The site on phosphoribosyl-ATP pyrophosphatase from Methylibium petroleiphilum posed a problem of mixed chemistry. Its helices and an adjoining loop presented acidic, basic and hydrophobic side chains, all within the footprint of a single nanobody (VHH).

Target sequence: MSGDDTLARLAAVIESRRGGDPEASYVARLFHKGTDAILKKVGEEATEFVMAAKDGDRPKIVAEAADLWFHAMVALAHFGLTPAQVLAELERREGQSGLEEFALRKVRGREAESTKESGP

Starting nanobody: EVQLVESGGGLVQAGGSLRLFCAASGFTVSSYAMAWLRQAPGKRREWVATIFQDGDTFYADSVKDRFTISRDNAKNTVSLQMNSLKPEDTAIYFCARSNFYGDVSDVSSYDYWGQGTQVTVSS

A model of the two together, with the target as the first chain:
Amino acid sequence: MSGDDTLARLAAVIESRRGGDPEASYVARLFHKGTDAILKKVGEEATEFVMAAKDGDRPKIVAEAADLWFHAMVALAHFGLTPAQVLAELERREGQSGLEEFALRKVRGREAESTKESGP
Amino acid sequence: EVQLVESGGGLVQAGGSLRLFCAASGFTVSSYAMAWLRQAPGKRREWVATIFQDGDTFYADSVKDRFTISRDNAKNTVSLQMNSLKPEDTAIYFCARSNFYGDVSDVSSYDYWGQGTQVTVSS
């Protein structure tokens, strides 16, 4: 079960709650309350993630990261955006980094296929 | 580790009052919708009350105006004040943490449960 499948399923569930009963569903409640409520939750979960990281509590770090990602996906949906668009942007950045590294290796000559880069 | 521990159950006469407590650890209670559910002997587990992250509260029709769910963020606890108790309120009461996208009445919407506390209302 891939991570892309999970994000797509969660995005569909989040979208399915749009216009739902705010007394029965948290996501429907967030959409009902609107932009400020959704963005406040993103900020709160980011703070919880930072605190878990500073405490060094590894299981809690994962839990708070999941909470942050979830609320970011609600925010994306609120603006008509999807997690797939975020993944596409990250993939675009990887391609640029690879092209830049390829150009540097070509200038330096023999350095190729290194999976680790040693600093100076 | 996430844990929910209920307390405050017991035997009470009809018309009496009882206050249940749920101590949470491993997460912040204000970050999730928290709920009380109950299971009478031979019956399915049913939703009783929910307190959402923003503090708003909602109740099943059968307990409305008699029960009050509340939250103490400093102690990381959730409470259920039960007034005007009736014999039909007799059940094991469970504290539960809702996932972010479930319906409150659907028991599959809860990812963590306490072990429950028995409330018995005698006539």
């Amino acid at each position: 079960m891939s991570g892309d499948d999970t994000l797509a399923r969660l995005a569909a569930v989040i979208e399915s709650r749009r216009g739902g009963d705010p007394e029965a569903s948290y996501v429907a409640r967030l959409f009902h309350k609107g932009t400020d409520a959704i963005l406040k939750k993103v900020g709160e979960e980011a703070t919880e993630f930072v605190m878990a990281a500073k405490d060094g509590d590894r299981p809690k770090i994962v839990a708070e990261a999941a909470d942050l990602w979830f609320h970011a996906m609600v925010a994306l949906a609120h603006f008509g955006l999807t997690p797939a668009q975020v993944l596409a942007e990250l993939e675009r950045r990887e391609g640029q980094s690879g092209l830049e590294e390829f150009a540097l290796r070509k200038v330096r000559g023999r350095e190729a296929e290194s999976t680790k880069e040693s600093g100076p | 580790e996430v844990q929910l521990v209920e307390s405050g159950g017991g035997l009470v006469q009809a018309g009496g009052s009882l206050r249940l407590f749920c101590a949470a650890s491993g997460f912040t209670v204000s970050s999730y919708a928290m709920a009380w559910l109950r299971q009478a002997p031979g019956k399915r587990r049913e939703w009783v009350a929910t307190i959402f992250q923003d503090g708003d509260t909602f109740y099943a029709d059968s307990v409305k105006d008699r029960f009050t769910i509340s939250r103490d963020n400093a102690k990381n606890t959730v409470s259920l004040q039960m007034n005007s108790l009736k014999p039909e309120d007799t059940a094991i009461y469970f504290c539960a943490r809702s996932n972010f996208y479930g319906d409150v009445s659907d028991v599959s919407s809860y990812d963590y449960w306490g072990q429950g506390t028995q409330v018995t209302v005698s006539s």

All structures and binding effects described here were computed with a model, and none was measured. At each step, a script edited the incumbent, the best design so far, and the variant was compared with it. Edits always refer to the binder, and residues are numbered sequentially along each chain, without an antibody numbering scheme.

## Step 1: p.Phe52Leu

With p.Phe52Leu in CDR2, the nanobody was predicted to bind much more weakly. Binder Phe52 had rested against the target's Glu23, Tyr26 and Arg29, where a loop meets a helix. The leucine variant could not be placed reliably, so its contacts were unknown. Leucine is hydrophobic but lacks a flat aromatic face, which suggested that greasiness alone was insufficient here. The starting design remained the incumbent.

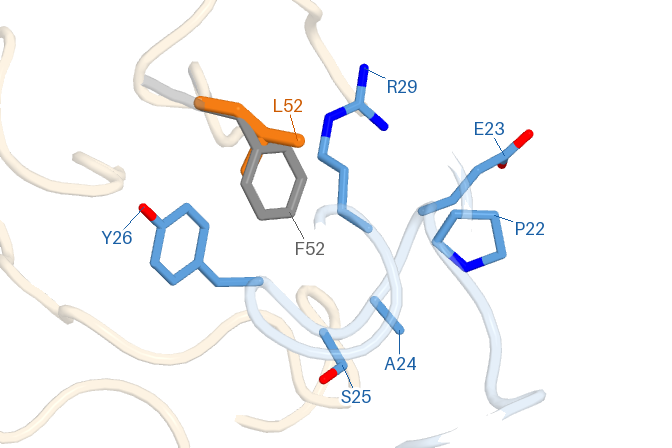
The p.Phe52Leu variant is laid onto the earlier pose, with the old side chain in gray, the new one in orange, and target residues including Glu23, Tyr26 and Arg29 in blue. Each close-up shows one of several predicted models, with close polar atoms joined by dashes; the discussion ignores those that don't recur across predictions.

## Step 2: p.Phe100Lys

The modelled interface deteriorated after p.Phe100Lys in CDR3. The binder's phenylalanine had lain among target Tyr26, Asp67, Phe70 and His71, a largely aromatic group, and no dependable pose emerged for lysine. Although lysine might in principle have paired with the aspartate, a flexible, charged chain was probably a poor substitute for a ring among rings. Phe100 was kept.

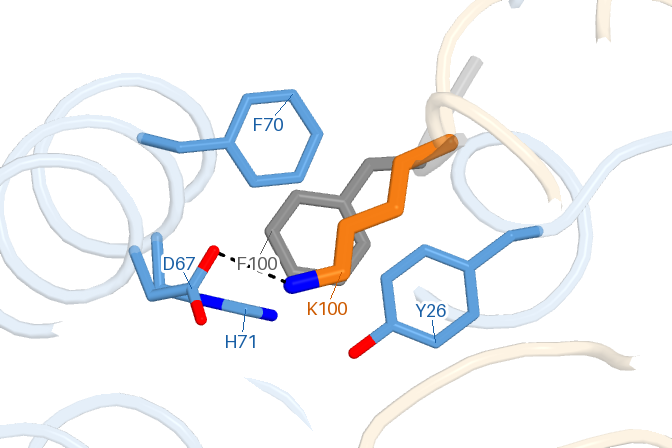
The edit p.Phe100Lys is shown with target Tyr26, Asp67, Phe70 and His71.

## Step 3: p.Ser31Arg

The CDR1 edit p.Ser31Arg gave a design predicted to bind more tightly. Serine had only grazed the target's Lys41 and Glu45. Arginine formed salt bridges with target Glu45, Glu48, Glu64 and Asp67, and also packed against Glu48. Its long chain ends in a guanidinium group, whose broadly spread positive charge can engage several carboxylates. That combination of reach and charge plausibly explained the gain, and the variant became the incumbent.

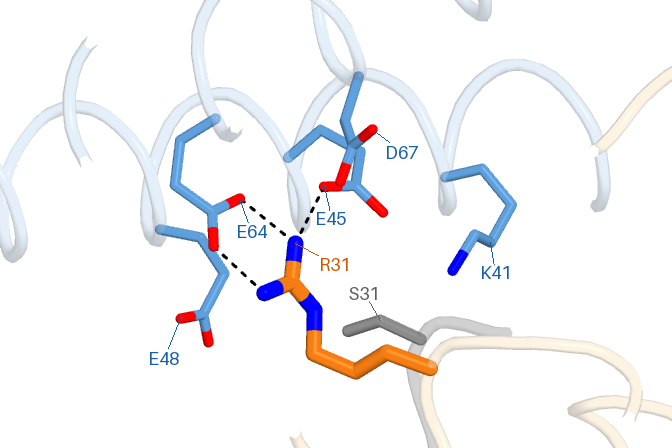
Target Lys41, Glu45, Glu48, Glu64 and Asp67 are drawn around p.Ser31Arg.

## Step 4: p.Phe58Trp

After p.Phe58Trp in CDR2, the modelled interface deteriorated sharply. Binder Phe58 had leaned on target Glu23 and Arg29, whereas the tryptophan variant had no trustworthy placement. Aromatic character was preserved, so the larger double ring may simply not have fitted the space. The edit was dropped.

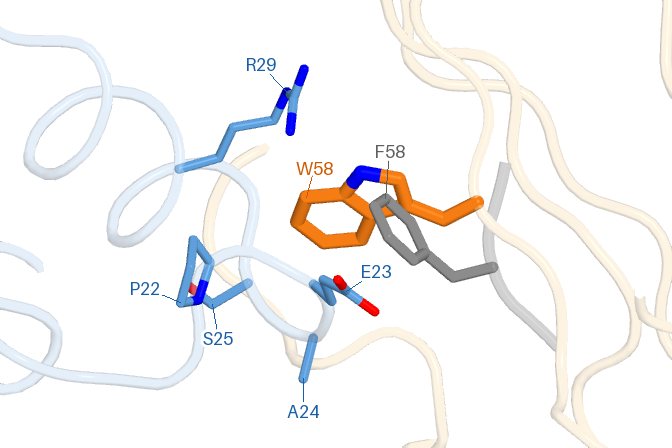
The edit p.Phe58Trp appears beside the target loop from Pro22 to Ser25 and target Arg29.

## Step 5: p.Arg31Thr

The p.Arg31Thr variant was predicted to bind more weakly. The salt bridges to the target's acidic cluster disappeared, and threonine, like serine before it, made only glancing contact with target Lys41 and Glu45. This supported the inference that a short, neutral side chain could neither reach the cluster properly nor complement its charge. Arg31 stayed in the binder.

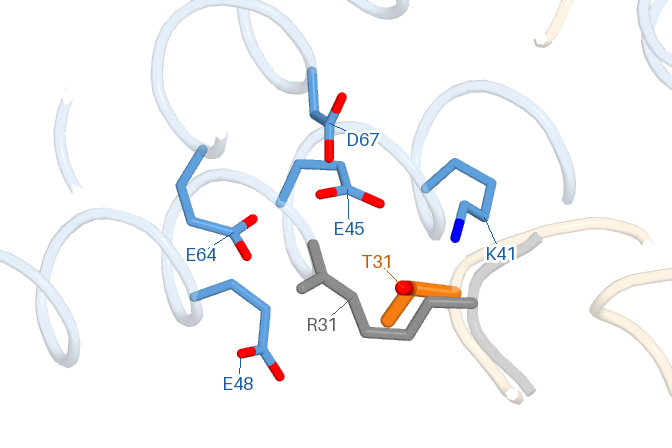
The edit p.Arg31Thr is shown near target Lys41, Glu45, Glu48, Glu64 and Asp67.

## Step 6: p.Asp54Asn

The CDR2 edit p.Asp54Asn caused a large deterioration in the modelled interface. The binder's aspartate had formed salt bridges with target Arg29 and Lys33, and the position of the asparagine variant was uncertain. Asparagine has nearly the same size and shape but is neutral, so the lost negative charge was the likeliest cause. The incumbent kept Asp54.

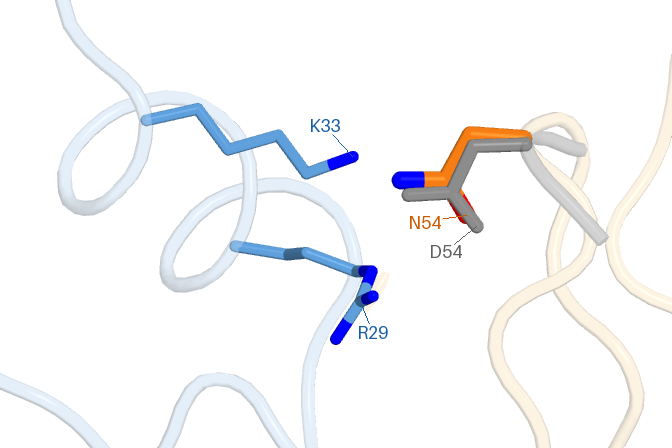
The p.Asp54Asn variant is overlaid on the earlier pose, with target Arg29 and Lys33.

## Step 7: p.Gln53Ala

Trimming CDR2 with p.Gln53Ala left a nanobody predicted to bind far more weakly. Glutamine had packed against target Tyr26, while alanine made no consistent contact. Next door, binder Phe52 also lost a contact with target Ser25 that it had in the incumbent. Glutamine may therefore have both covered the tyrosine and helped to seat its neighbour, and it was retained.

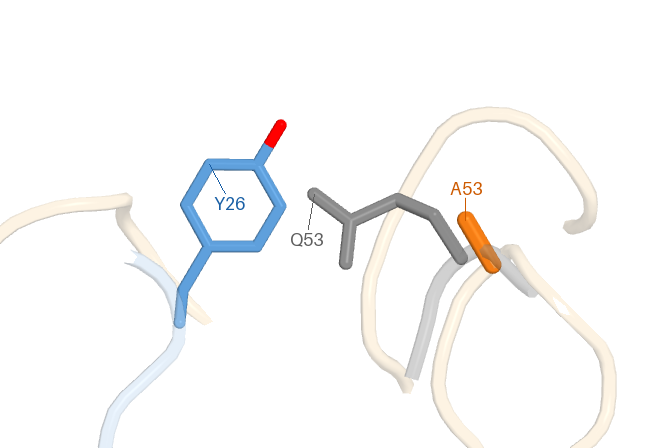
The edit p.Gln53Ala is drawn beside target Tyr26.

## Step 8: p.Phe52Lys

With p.Phe52Lys, the modelled interface deteriorated severely. The incumbent's ring had touched target Glu23, Ser25, Tyr26 and Arg29, but no reliable arrangement was found for lysine. Losing the ring was probably costly in itself, and a positive charge near target Arg29 may have added to the cost. The incumbent was unchanged.

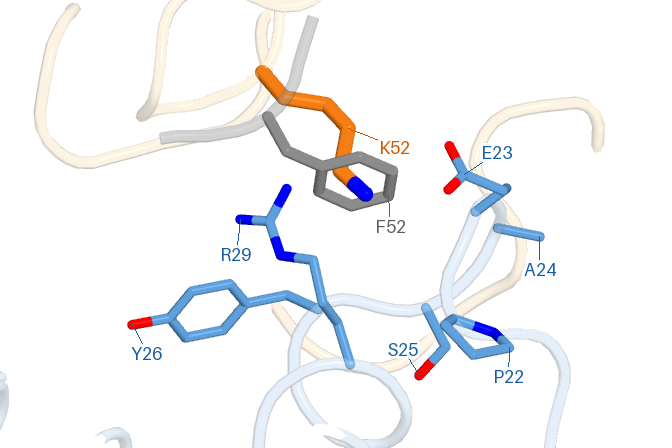
The edit p.Phe52Lys is shown with target residues including Glu23, Ser25, Tyr26 and Arg29.

## Step 9: p.Tyr101Phe and p.Asp103Met

Together, the CDR3 edits p.Tyr101Phe and p.Asp103Met improved the modelled interface. Binder Phe101 kept the tyrosine's packing against target Leu10, Val13 and Phe70 and its backbone hydrogen bond to target Arg17, and added contact with target Ile14. At binder position 103, aspartate had scarcely reached target Arg17 and Ala24, whereas methionine settled against both and against Ser25.

Each edit made a side chain less polar, which may have lowered the cost of displacing water while extending the packing. Neither was tested alone, so the credit could not be divided. Both passed into the new incumbent.

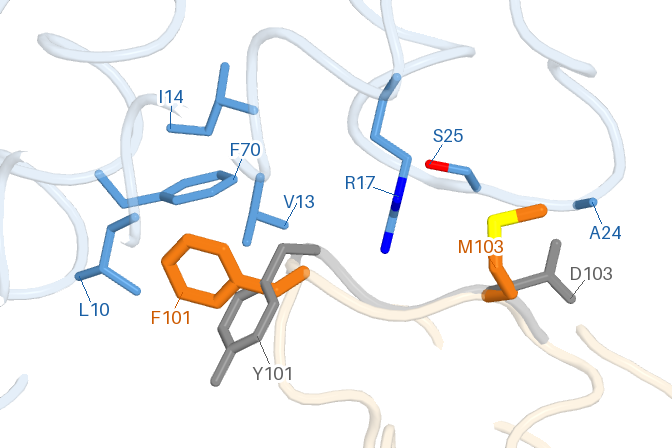
The edits p.Tyr101Phe and p.Asp103Met appear with target Leu10, Val13, Ile14, Arg17, Ala24, Ser25 and Phe70.

## Step 10: p.Phe52Thr

The nanobody carrying p.Phe52Thr was predicted to bind much more weakly. Threonine still touched target Arg29 but gave up Glu23, Ser25 and Tyr26. The effects spread: binder Asp54 lost its salt bridge to target Arg29, and binder Phe101 lost its packing against target Val13 and Ile14. A new salt bridge from binder Asp56 to target Lys33 did not compensate. These shifts suggested that the ring helped to set how the whole nanobody sat, and Phe52 was kept.

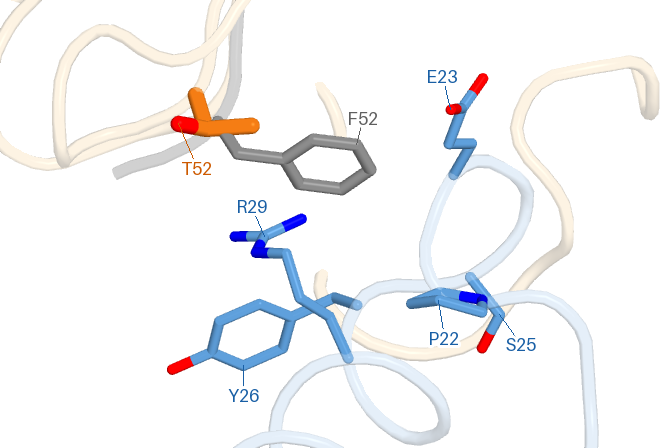
Target Pro22, Glu23, Ser25, Tyr26 and Arg29 are drawn around p.Phe52Thr.

## Step 11: p.Phe52Asp

A steep deterioration of the modelled interface followed p.Phe52Asp. In place of the ring's contacts with target Glu23, Ser25, Tyr26 and Arg29, there was no credible pose to inspect. Aspartate might have paired with that arginine, yet both charges had now fared badly here. The missing aromatic surface was the simplest shared explanation, and the edit was discarded.

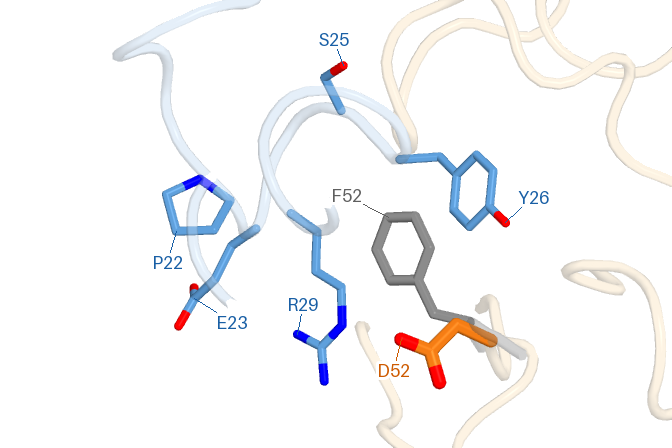
The edit p.Phe52Asp is shown beside target Pro22, Glu23, Ser25, Tyr26 and Arg29.

## Step 12: p.Tyr32His and p.Phe52Ser

Combining p.Tyr32His in CDR1 with p.Phe52Ser gave a variant predicted to bind far more weakly. Binder Tyr32 had hydrogen-bonded to target Asp67, which histidine hardly reached, and serine reduced the broad packing of binder Phe52 to a faint touch on target Arg29. That arginine also lost its salt bridge with binder Asp54 and its packing with binder Asp56, which gained a salt bridge to target Lys33. Binder Phe101 parted from target Val13.

The pattern resembled that of p.Phe52Thr, so removing the ring could have been enough, but the histidine's share was not isolated. Neither edit was carried forward.

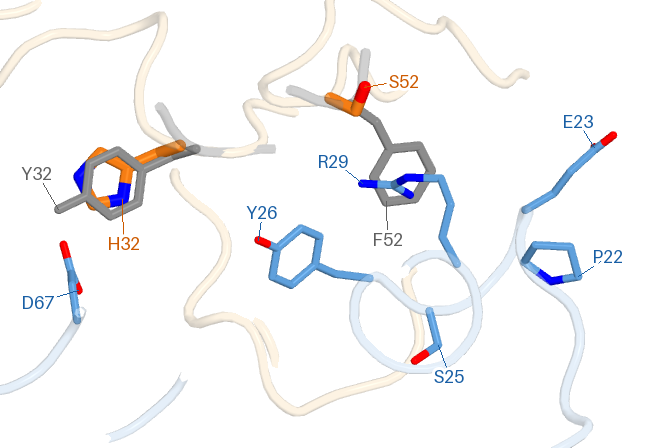
The edits p.Phe52Ser and p.Tyr32His appear with target residues including Glu23, Tyr26, Arg29 and Asp67.

## Step 13: p.Phe101Gln

The modelled interface improved with p.Phe101Gln. Glutamine preserved the packing against target Leu10, Val13 and Phe70 and the backbone hydrogen bond to target Arg17, though it no longer touched Ile14. Elsewhere, binder Tyr32 gained packing against target Asp67. Glutamine's methylene groups can lie against hydrophobic neighbours, but the contacts did not clearly explain why it outranked phenylalanine. This variant became the incumbent.

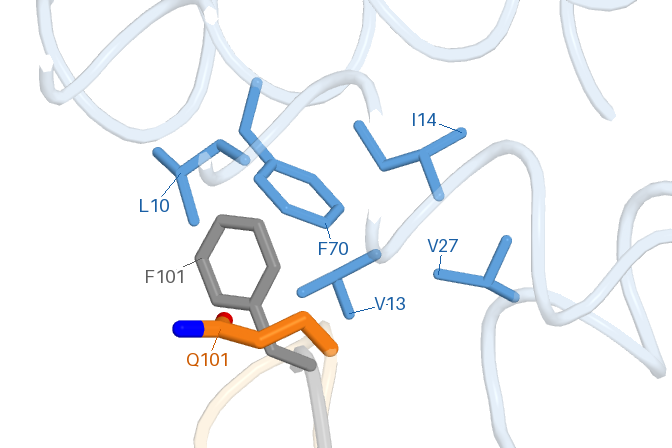
The edit p.Phe101Gln is shown among target Leu10, Val13, Ile14, Val27 and Phe70.

## Step 14: p.Asp56Gln and p.Gln101Met

With p.Asp56Gln in CDR2 and p.Gln101Met in CDR3, the nanobody was predicted to bind much more weakly. Binder Gln56 still lay against target Arg29 but could not form the aspartate's salt bridge. Binder Met101 kept the same target partners as glutamine. Meanwhile, binder Met103 gained contact with target Ser25, and binder Tyr32 lost its packing against target Asp67. The missing salt bridge was a plausible cause, although the paired edits left this unresolved. Both were dropped.

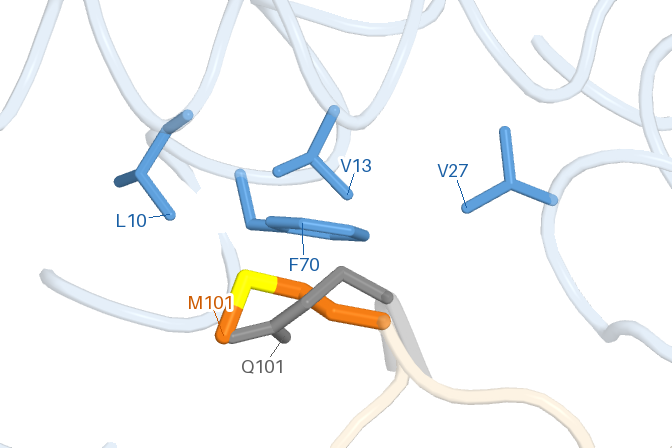
The edit p.Gln101Met is drawn with target Leu10, Val13, Val27 and Phe70.

## Step 15: p.Asp56Trp

The edit p.Asp56Trp made the modelled interface deteriorate greatly. Aspartate had offered target Arg29 both packing and a salt bridge, and the tryptophan variant could not be positioned with confidence. As in the preceding step, a negative charge had been removed, though added bulk may also have mattered. The incumbent retained Asp56.

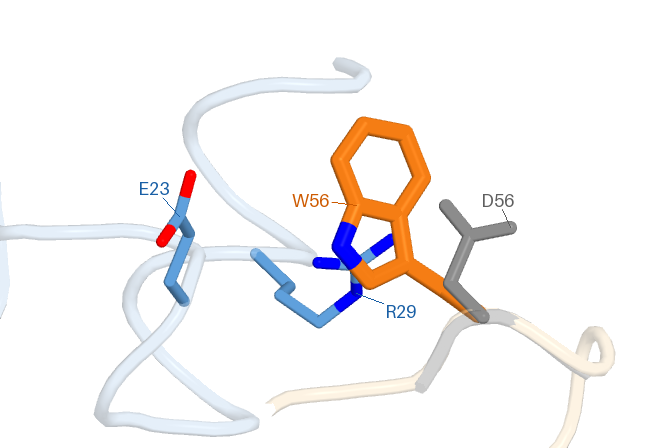
The p.Asp56Trp variant is laid onto the earlier pose beside target Glu23 and Arg29.

## The resulting design and its lessons

The best design of the series differed from the start by p.Ser31Arg, p.Tyr101Gln and p.Asp103Met. It was predicted to bind much more tightly than the starting nanobody, and its interface was modelled with confidence.

Final sequence: EVQLVESGGGLVQAGGSLRLFCAASGFTVSRYAMAWLRQAPGKRREWVATIFQDGDTFYADSVKDRFTISRDNAKNTVSLQMNSLKPEDTAIYFCARSNFQGMVSDVSSYDYWGQGTQVTVSS

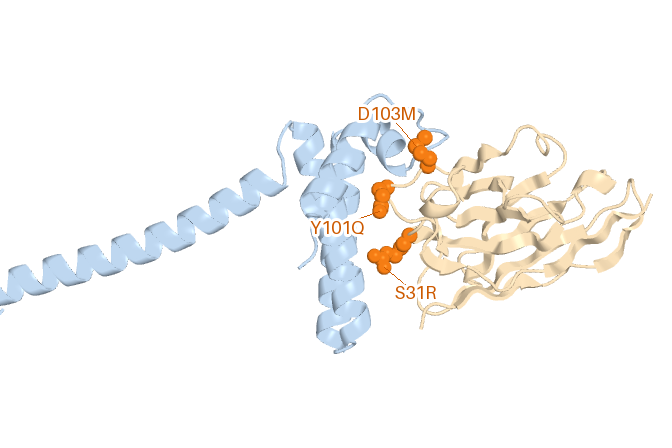
The whole final complex is shown with the target in pale blue, the binder in pale orange, and side chains that differ from the start as orange spheres.

In the binder's CDR1, the predictions favored a long, positive side chain at position 31, facing target Glu45, Glu48, Glu64 and Asp67, over serine or threonine. Binder Tyr32 supplied a neighbouring hydrogen bond, though its value was never tested alone. In CDR3, they favored phenylalanine over lysine at position 100, among the target's aromatic residues. Glutamine did best at binder position 101, where no ring was needed, while binder Met103 and Val104 covered the target loop at Ala24, the methionine supported only as part of a pair of edits.

CDR2 tolerated none of the edits tried. Against the target surface around Tyr26, Arg29 and Lys33, the predictions favored phenylalanine at binder positions 52 and 58, glutamine at 53, and negatively charged aspartate at 54 and probably 56. The changes to avoid were replacing the ring at 52 with an aliphatic, small polar or charged side chain, enlarging the ring at 58, shortening the side chain at 53, and removing the acids that faced the target's basic residues.